# Reworking an Antibody Interface on Photosystem Reaction Center Subunit H

## The target and its site

The target is Photosystem reaction center subunit H from a Halobacteriales archaeon, and the sequence used here may be one domain of it. Photosynthetic reaction centers turn light energy into separated charge.

Target sequence: MTDILAQNLIEKGVMRNDGKEMGTLENITVDLQTGKLESIVVRPKEDIVQSDFEGYDKNSEGNFLVPVGLVESVTDNIMVKDIKELMS

The binder is an antibody Fv, with one heavy-chain variable domain (VH) and one light-chain variable domain (VL).

Starting design: VH: EVQLLESGGGVVQPGGSLRLSCAASGFTFDDYELNWVRQAPGRGLEWVSAIDDGGDEIYYADSVKGRFTISRDNSKNTLYLQMNSLRAEDTAVYYCAKANSLDLGYFTLRIISYWGQGTLVTVSS VL: DIVMTQSPLSLPVTPGEPASISCRSSQSLLYGNSLTYLDWYLQKPGQSPQLLIYLRSARHSGVPDRFSGSGSGTDFTLKISRVEAEDVGVYYCMQSLQYPLTFGQGTRLEIK

This is the structural model for those sequences.
Amino acid sequence: MTDILAQNLIEKGVMRNDGKEMGTLENITVDLQTGKLESIVVRPKEDIVQSDFEGYDKNSEGNFLVPVGLVESVTDNIMVKDIKELMS
Amino acid sequence: EVQLLESGGGVVQPGGSLRLSCAASGFTFDDYELNWVRQAPGRGLEWVSAIDDGGDEIYYADSVKGRFTISRDNSKNTLYLQMNSLRAEDTAVYYCAKANSLDLGYFTLRIISYWGQGTLVTVSS
Amino acid sequence: DIVMTQSPLSLPVTPGEPASISCRSSQSLLYGNSLTYLDWYLQKPGQSPQLLIYLRSARHSGVPDRFSGSGSGTDFTLKISRVEAEDVGVYYCMQSLQYPLTFGQGTRLEIK
Repeated sequence: MTDILAQNLIEKGVMRNDGKEMGTLENITVDLQTGKLESIVVRPKEDIVQSDFEGYDKNSEGNFLVPVGLVESVTDNIMVKDIKELMS
Repeated sequence: EVQLLESGGGVVQPGGSLRLSCAASGFTFDDYELNWVRQAPGRGLEWVSAIDDGGDEIYYADSVKGRFTISRDNSKNTLYLQMNSLRAEDTAVYYCAKANSLDLGYFTLRIISYWGQGTLVTVSS
Repeated sequence: DIVMTQSPLSLPVTPGEPASISCRSSQSLLYGNSLTYLDWYLQKPGQSPQLLIYLRSARHSGVPDRFSGSGSGTDFTLKISRVEAEDVGVYYCMQSLQYPLTFGQGTRLEIK
């Protein structure tokens, strides 16, 4: 059995569970003091509808920082929950 | 629709006690953190206390620690605030508030999303 | 405790004009480089507070898109692109990063 390297996730598409495209995975952040994964770094697609992805911070390159806890599954794409739906 | 209805406010002398209740409906009570927030007449908002969904994590503002006790009865969908040793500066409208407490692993959210109509507590001689 | 400071405390506005409210925190509200724990509330005359914006920039359900939140670190802004009569009330910022939860002093928006 082969372990899956984090580099194999780079460039996967990132989508909301309702099918709205967010972009592509650029990187993953880690808290160095605890070793916990923090967020995925998502390069936004061109023509992104910003109102669909409110509440996330962006880094200096304009990439979204999405908490790892919102990642629901990883298949051909990385599927994420929308924070606004959790606010119901 | 989410409804939060506070009761138990009134006029009380300094050193007295009151118990506030908040009856909740329109959401799964057991799933959410609940808060008390107060507003002195003509003044701004001051957070008072919070209790998590299971009643295990409880927090108080320093101004009320040791005098106020927050509790909840999940079988009755009711939040309580027992206020003892009341002082004039406790005079305020007390709001019950529902927070969306979301555990995202590394991140925890606690966003106050709904407020009741409030109940007035007046502490005066 | 995180101190939240709003300005201005009073904001008279002509209907149809933009409005901008500032909020400053005594320490960064950014956690894990990813979420900013700053929320905005409106208390209309005679009413309870209602949530407008959470996590700096996300609009709560039913909040019109003329409201927007922005900022970073310790400096935050709520903007109303075109003020309407129903927007009158007191606006509060609040940090939800740590207990005790703390509010700004409030900004009273009035139609002049």

Residues are numbered sequentially along each chain, not by an antibody scheme. The structures and binding outcomes described here all came from computation; none was measured.

The site mixes greasy and acidic surface. Target L65, V66 and P67 lie in a strand, and L70, I83, L86 and M87 lie in helices. Around them sit the acidic residues D31, E38, E54, D57 and E85. In the starting model, the third heavy-chain loop, CDR-H3, covered the helices and reached D31 and E38. CDR-L1 and CDR-L2 held the loop from E54 to D57.

## CDR-H3 and CDR-L1 over helix and strand

Trial 1 combined VH S101T and I111V, both in CDR-H3, with VL S34A in CDR-L1. The predicted effect was positive, and all three substitutions were carried forward. VH T101 now grazed target L86, where S101 had made no lasting contact, and V111 touched L86 as well as M87. VL A34 gave up the serine's hydrogen bond to target S39, kept its backbone pairing with D57 and gained contact with L65. Elsewhere, VH L104 reached target P67. Extra nonpolar contact may have outweighed the lost hydrogen bond, but the trial cannot divide the credit.

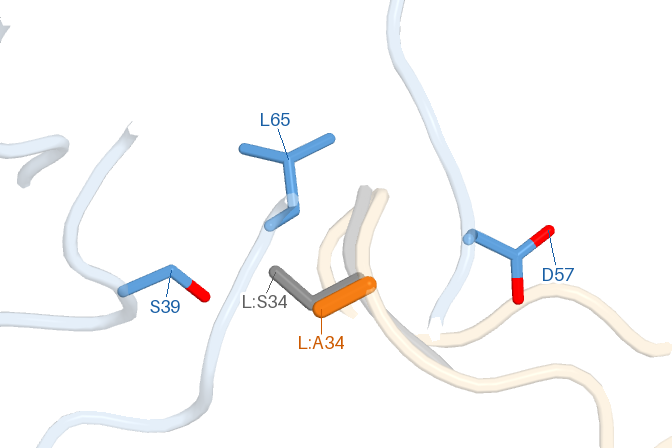
Close-up of VL S34A, with the old side chain in gray, the new one in orange and target residues S39, D57 and L65 in blue. Dashes in these pictures mark polar contacts in a single prediction; the text counts only contacts that most of the models share.

## CDR-L2 beside the target's E54–D57 loop

Trial 2 paired two neighboring CDR-L2 substitutions, VL S57T and A58S. Together they were computed to be strongly unfavorable, so neither was kept. VL T57 preserved the side-chain hydrogen bond to the backbone of target G55. S58 replaced A58's contact with E54 by hydrogen bonds to the backbone of E54 and G55. The binder shifted, however, and lost VH L104's contact with target P67, VL L30's with D57 and VL R56's hydrogen bond to the backbone of Y56. Those scattered losses plausibly cost more than the new hydrogen bonds returned.

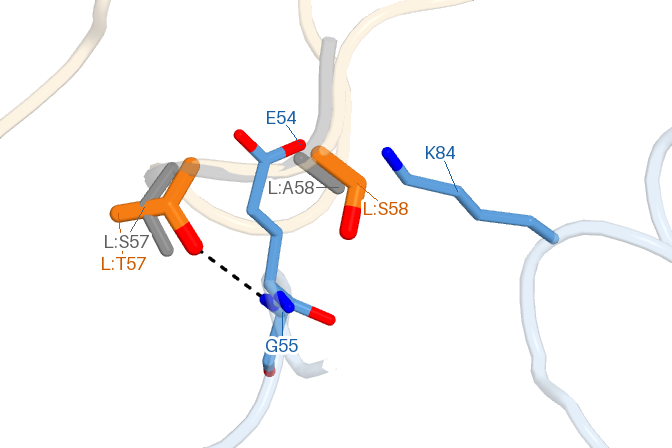
Close-up of VL S57T and A58S, with target residues E54, G55 and K84.

Trial 3 joined VL N33S, in CDR-L1, to VL A58I, in CDR-L2. This pair was computed to be favorable against the best design so far, and both substitutions were carried forward. At position 33, the light touch on target D57 and L65 was the same before and after. VL A58 had met only target E54, whereas I58 also met G55 and K84. The model lost a backbone hydrogen bond from VL T36 to D57 and the salt bridge between VL R59 and E54. The larger nonpolar side chain at 58 probably helped by covering more surface, though N33S came with it.

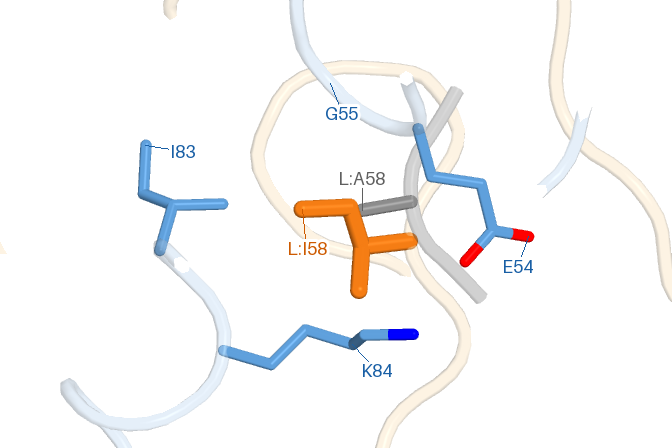
Close-up of VL A58I, with target residues E54, G55, I83 and K84.

## CDR-L1 position 34 and CDR-H3 position 106

Trial 4 brought together VH L102M in CDR-H3 and VL G32A and A34S in CDR-L1. The predicted effect was again positive, and the new best design kept all three, which returned position 34 to serine. VH M102 touched target E85 as well as L86, the only one of the two that L102 had met. VL A32 grazed E38, S39 and L65 just as G32 had. VL S34 kept the backbone pairing with D57 and the contact with L65, and its side chain added a hydrogen bond to L65's backbone. VH Y106 gained a hydrogen bond to D31 and contact with K36, while VL T36 lost its hydrogen bond to D57. Methionine's longer side chain may explain the reach to E85, but the gain belongs to the set.

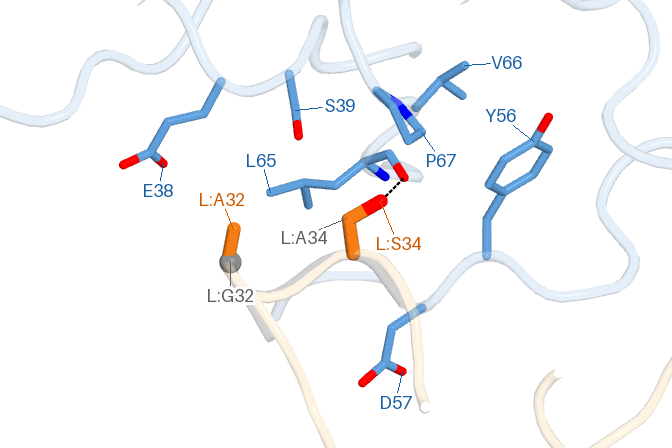
Close-up of VL G32A and A34S, with target residues E38, S39, Y56, D57, L65, V66 and P67.

Trial 5 tested VH Y106K in CDR-H3 with VL S34A in CDR-L1 and VL L55I in CDR-L2. The prediction was much worse than for the best design so far, which stood unchanged. VH Y106 had hydrogen-bonded to target D31 and E38 and lain against both and K36; K106 only brushed D31. VL A34 lost the hydrogen bond to L65's backbone but gained contact with P67, and I55 added G55 to its contact with I83. VH F107 let go of P67. Lysine's positive charge beside target K36 may have contributed, although the acidic neighbors might have been expected to welcome it.

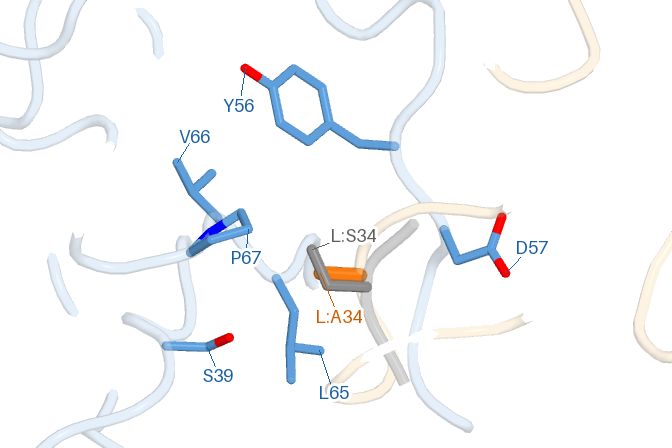
Close-up of VL S34A, with target residues S39, Y56, D57, L65, V66 and P67.

Trial 6 placed VL S34H in CDR-L1 alongside VL H60Y in CDR-L2. A large negative effect was predicted, and both were dropped. Locally, little looked amiss: VL H34 hydrogen-bonded to target S39, kept the backbone pairing with D57 and touched L65 and P67, while Y60 made firmer contact with M87 than H60 had. On the heavy chain, L104 lost target G69 and F107 lost P67. The bulk of histidine may have disturbed these neighbors, but the contacts do not account for so large a drop.

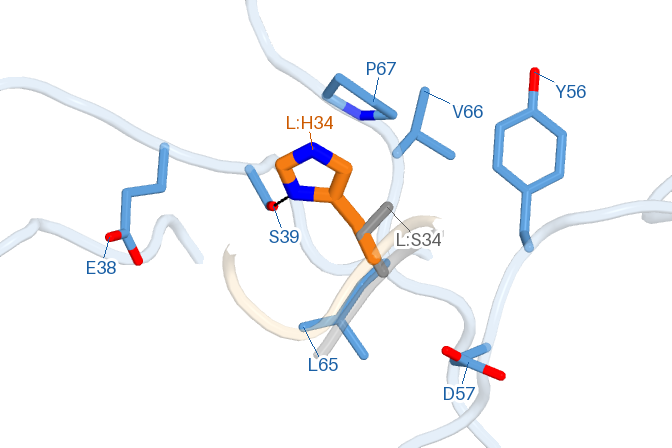
Close-up of VL S34H, with target residues E38, S39, Y56, D57, L65, V66 and P67.

Trial 7 combined VH Y106N in CDR-H3 with VL L35I in CDR-L1. It too was computed to be strongly unfavorable, leaving the best design so far in place. VH N106 made no lasting contact with the target, so everything Y106 had done at D31, K36 and E38 disappeared. VL I35 held on to P67 and I83 but lost Y56. Three more VL contacts vanished: L30 with D57, and the hydrogen bonds from R56 and S57 to the backbones of Y56 and G55. Asparagine, shorter and not aromatic, probably could not replace tyrosine's coverage.

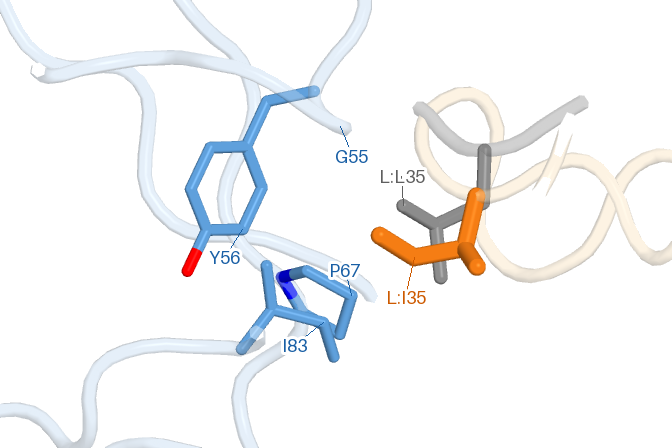
Close-up of VL L35I, with target residues G55, Y56, P67 and I83.

Trial 8 made two CDR-H3 substitutions, VH T101R and Y106F. The predicted effect was strongly negative, and neither was retained. VH F106 still lay against target D31, K36 and E38, but both of Y106's hydrogen bonds were gone. R101 lost even T101's slight touch on L86. Nearby, VH N100 lost its hydrogen bond to L86's backbone and M102 lost E85, although L104 gained a backbone pairing with G69. Phenylalanine lacks tyrosine's hydroxyl, which suggests that this group matters, but T101R prevents a clean test.

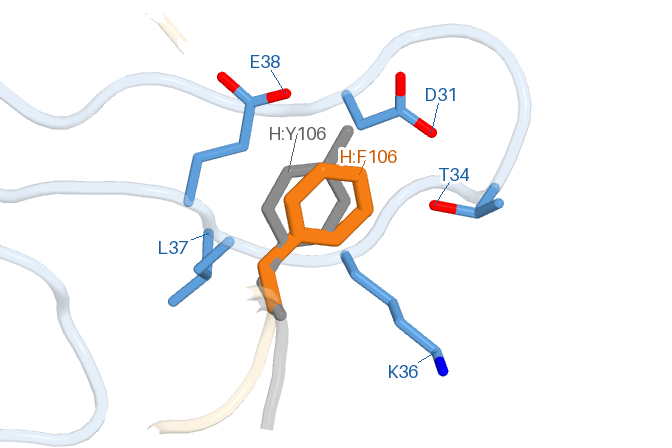
Close-up of VH Y106F, with target residues D31, T34, K36, L37 and E38.

## CDR-L2, the CDR-H3 leucines and CDR-L1

Trial 9 changed three CDR-L2 residues: VL S57T, I58S and H60A. The result was predicted to be far worse, and the best design so far was left as it stood. The binder now sat on a different part of the target. VL T57 hydrogen-bonded to target N27, S58 to the backbone of I28, and A60 lay near L32. The original contacts with G55, E54 and K84 were gone. Replacing nonpolar isoleucine with small, polar serine may have weakened the hold on the original site, but the three changes cannot be separated.

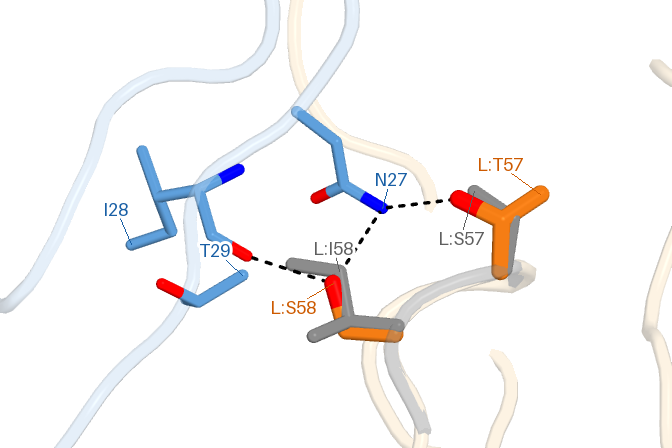
Close-up of VL S57T and I58S, with the old binder laid onto the new pose and target residues N27, I28 and T29.

Trial 10 trimmed two CDR-H3 leucines through VH L104G and L109A. This was computed to be strongly unfavorable, and both leucines stayed. VH L104 had covered target P67, G69 and L70; G104 only skimmed G69. L109 had met I83 and L86; A109 just reached L86. VH Y106 also lost its hydrogen bonds to D31 and E38, while VL S34 gained one to S39. The simplest inference is that too much nonpolar side chain was removed from a greasy surface.

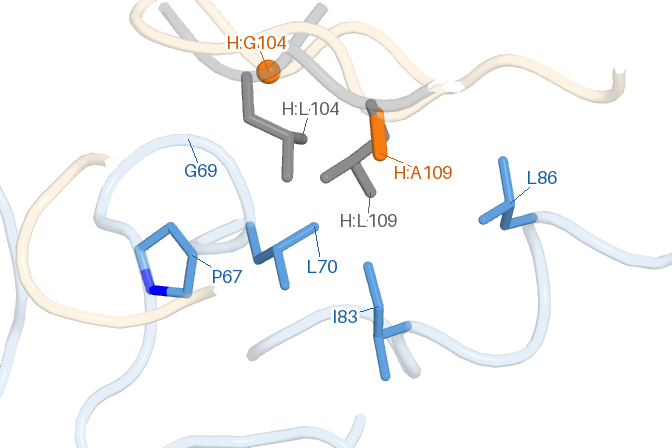
Close-up of VH L104G and L109A, with target residues P67, G69, L70, I83 and L86.

Trial 11 grouped VL S34E in CDR-L1, VL Y54F in the framework and VL I58S in CDR-L2. The predicted effect was strongly negative, so none was adopted. The model could not place this variant reliably, and its new contacts cannot be read. In the best design so far, VL S34 paired with target D57 and met L65, Y54 touched L86 and M87, and I58 covered E54, G55 and K84. Glutamate's negative charge near acidic D57 is one plausible problem among the three changes.

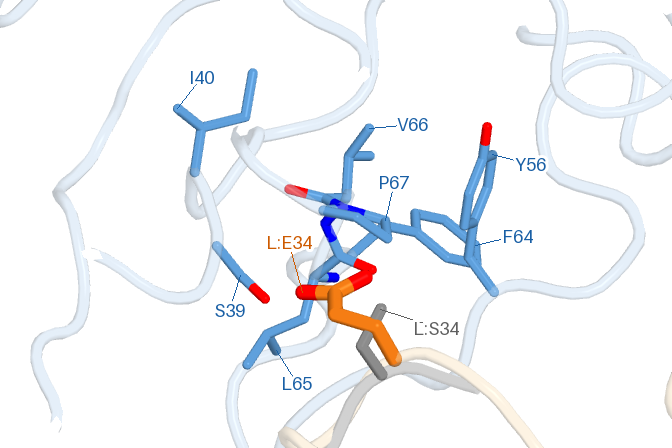
Close-up of VL S34E, with the variant laid onto the earlier design's pose and target residues S39, I40, Y56, F64, L65, V66 and P67.

## CDR-H1, CDR-H3 and their light-chain neighbors

Trial 12 joined VH Y32K in CDR-H1 to VH N100T and T101I in CDR-H3. The set was computed to be unfavorable, though less severely than many others, and was not kept. VH K32 lost Y32's faint touch on target S88, and I101 lost T101's on L86. T100 still met M87 but no longer hydrogen-bonded to L86's backbone or touched that residue. VH M102 also lost E85, and Y106 lost its hydrogen bond to E38. Threonine's shorter side chain may be a poor stand-in for asparagine's amide here.

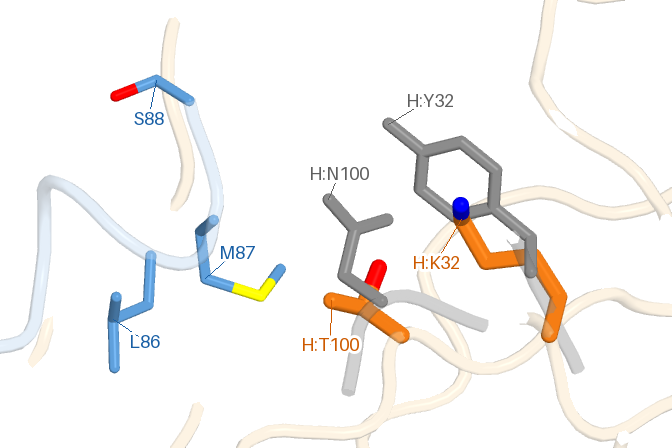
Close-up of VH Y32K and N100T, with target residues L86, M87 and S88.

Trial 13 introduced two tyrosines in CDR-H3, VH L104Y and F107Y. A much poorer result was predicted, and both were set aside. VH Y104 kept target P67, G69 and L70, but Y107 lost F107's contacts with E38 and P67. The unchanged Y106 lost both hydrogen bonds, to D31 and E38. The added hydroxyl may have suited the greasy surface near P67 less well than plain phenylalanine.

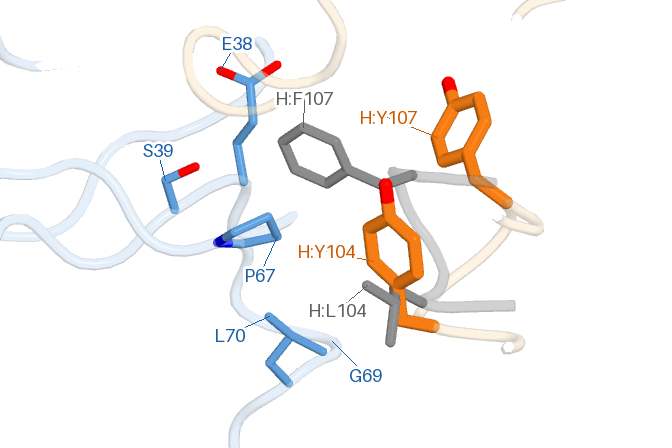
Close-up of VH L104Y and F107Y, with target residues E38, S39, P67, G69 and L70.

Trial 14 put VH L104Y together with VL L30P in CDR-L1 and VL S57T in CDR-L2. Its effect was computed to be strongly unfavorable, and no substitution was carried on. This time VH Y104 met target G69, L70 and K81 but not P67. VL P30 lost L30's contact with D57, while T57 kept the hydrogen bond to G55's backbone. VH Y106 again lost its hydrogen bonds to D31 and E38, touching V68 instead. Tyrosine's size may have pushed the loop out of register, though L30P could also have contributed.

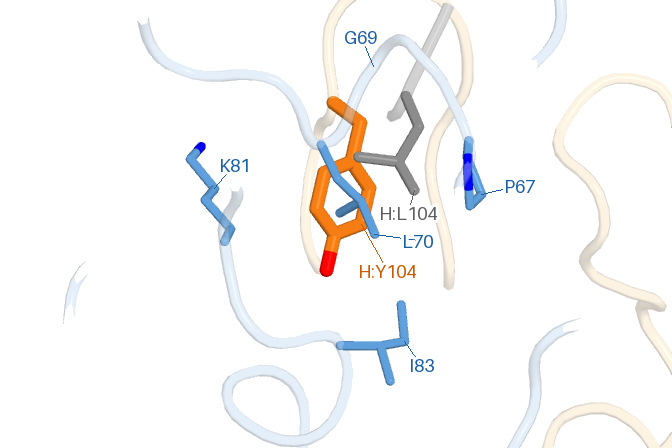
Close-up of VH L104Y, with target residues P67, G69, L70, K81 and I83.

Trial 15 shrank two light-chain residues, with VL L30G in CDR-L1 and VL I58T in CDR-L2. The prediction fell far below the best design so far, which was retained. VL G30 had no lasting contact with the target, whereas L30 had met D57. T58 kept K84 but lost E54 and G55. VH Y106 lost its contacts with D31 and K36 and its hydrogen bond to E38. Less nonpolar coverage is a reasonable explanation, shared between the two positions.

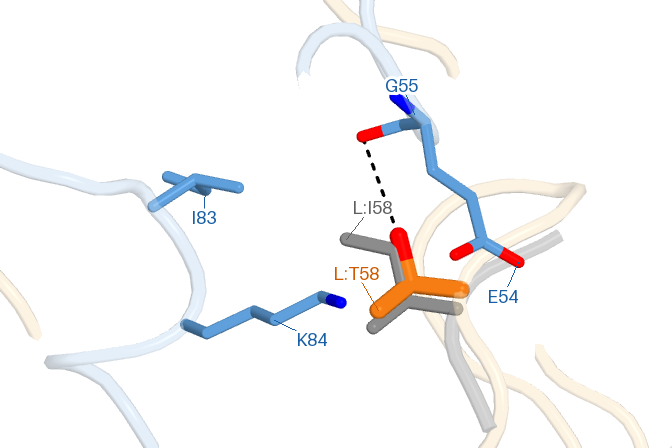
Close-up of VL I58T, with target residues E54, G55, I83 and K84.

Trial 16 altered three central residues: VH L104W and Y106T in CDR-H3, and VL S34Y in CDR-L1. A strongly negative effect was predicted, and all three were rejected. VH W104 met target G69, L70 and L86 but lost P67, and T106 merely grazed D31 and T34. VL Y34 touched S39, L65 and P67 and kept the pairing with D57, without S34's hydrogen bond to L65's backbone. VH M102 lost E85, and L109 lost I83. Two bulky newcomers and the loss of Y106 may have upset the fit jointly.

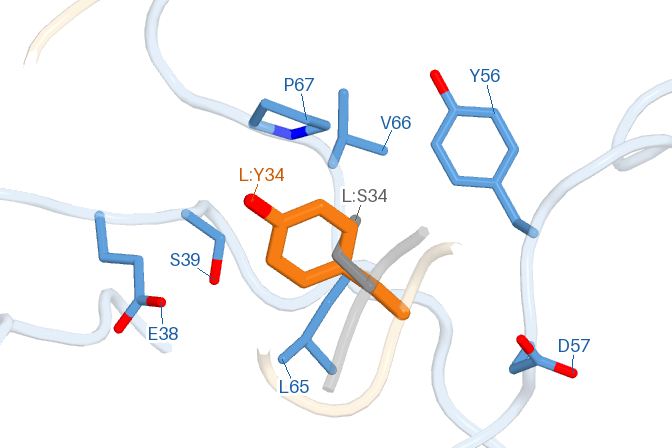
Close-up of VL S34Y, with target residues E38, S39, Y56, D57, L65, V66 and P67.

Trial 17 tried VH M102L and L109I in CDR-H3 with VL S33N in CDR-L1, so positions 102 and 33 returned to their starting residues. The combination was computed to be strongly unfavorable, and the best design so far kept its methionine, leucine and serine. VH L102 met target L86 but not E85, I109 held the same I83 and L86 as L109, and VL N33 touched P67. VH Y106 lost its hydrogen bonds to D31 and E38. That loss fits the poor prediction, but the contacts do not show which substitution caused it.

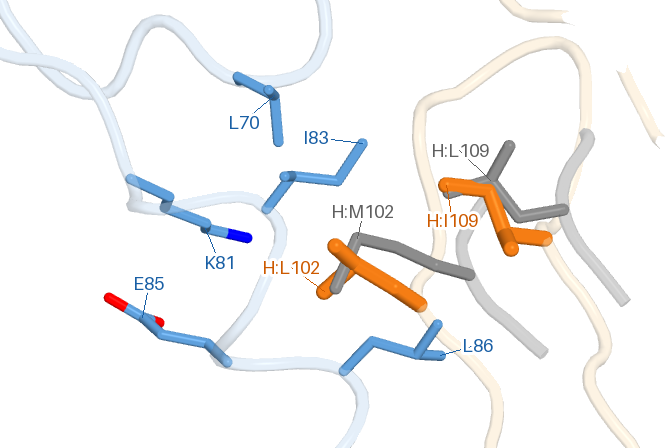
Close-up of VH M102L and L109I, with target residues L70, K81, I83, E85 and L86.

## The assembled interface

The best design overall was the one reached in trial 4. Relative to the start, it carried VH S101T, L102M and I111V and VL G32A, N33S and A58I. VL position 34 was serine, as at the outset. Its binding was predicted to be far better than the starting design's, with a confidently modelled interface.

Final design: VH: EVQLLESGGGVVQPGGSLRLSCAASGFTFDDYELNWVRQAPGRGLEWVSAIDDGGDEIYYADSVKGRFTISRDNSKNTLYLQMNSLRAEDTAVYYCAKANTMDLGYFTLRVISYWGQGTLVTVSS VL: DIVMTQSPLSLPVTPGEPASISCRSSQSLLYASSLTYLDWYLQKPGQSPQLLIYLRSIRHSGVPDRFSGSGSGTDFTLKISRVEAEDVGVYYCMQSLQYPLTFGQGTRLEIK

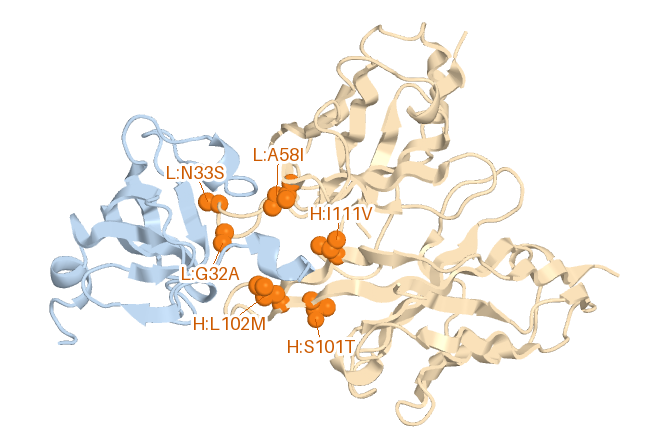
The whole final complex, with the target in pale blue, the binder in pale orange and the side chains that differ from the start as orange spheres.

## What this target wants from a binder

The predictions favor a tyrosine at VH 106, able both to lie against target D31, K36 and E38 and to hydrogen-bond with the two acids. Lysine, asparagine, phenylalanine and threonine all appeared in much poorer designs, each with other changes. Several failures also lost Y106's contacts without altering it, so its neighbors matter too.

For the greasy patch around target P67, L70, I83 and L86, the predictions favor leucine at VH 104 and 109, with phenylalanine at 107. Glycine, tyrosine and tryptophan at 104 all accompanied large losses, which argues against both trimming and bulk. Methionine at VH 102 and asparagine at VH 100 look worth keeping, though neither was tested alone.

On the light chain, the predictions favor a nonpolar, branched isoleucine at VL 58, over target E54, G55 and K84; serine and threonine there came only with large losses. Leucine at VL 30 and serine at VL 57 also look safer left alone. At VL 34, small residues appeared in both improved designs, but alanine also appeared in a failure. Histidine, glutamate and tyrosine appeared only in failures, so a small side chain is the cautious choice.

More contact with target M87 was no guide to success: VH V111 gained it in many of the poorer designs. Because nearly every verdict covers a combination, single substitutions would be the clearest next test.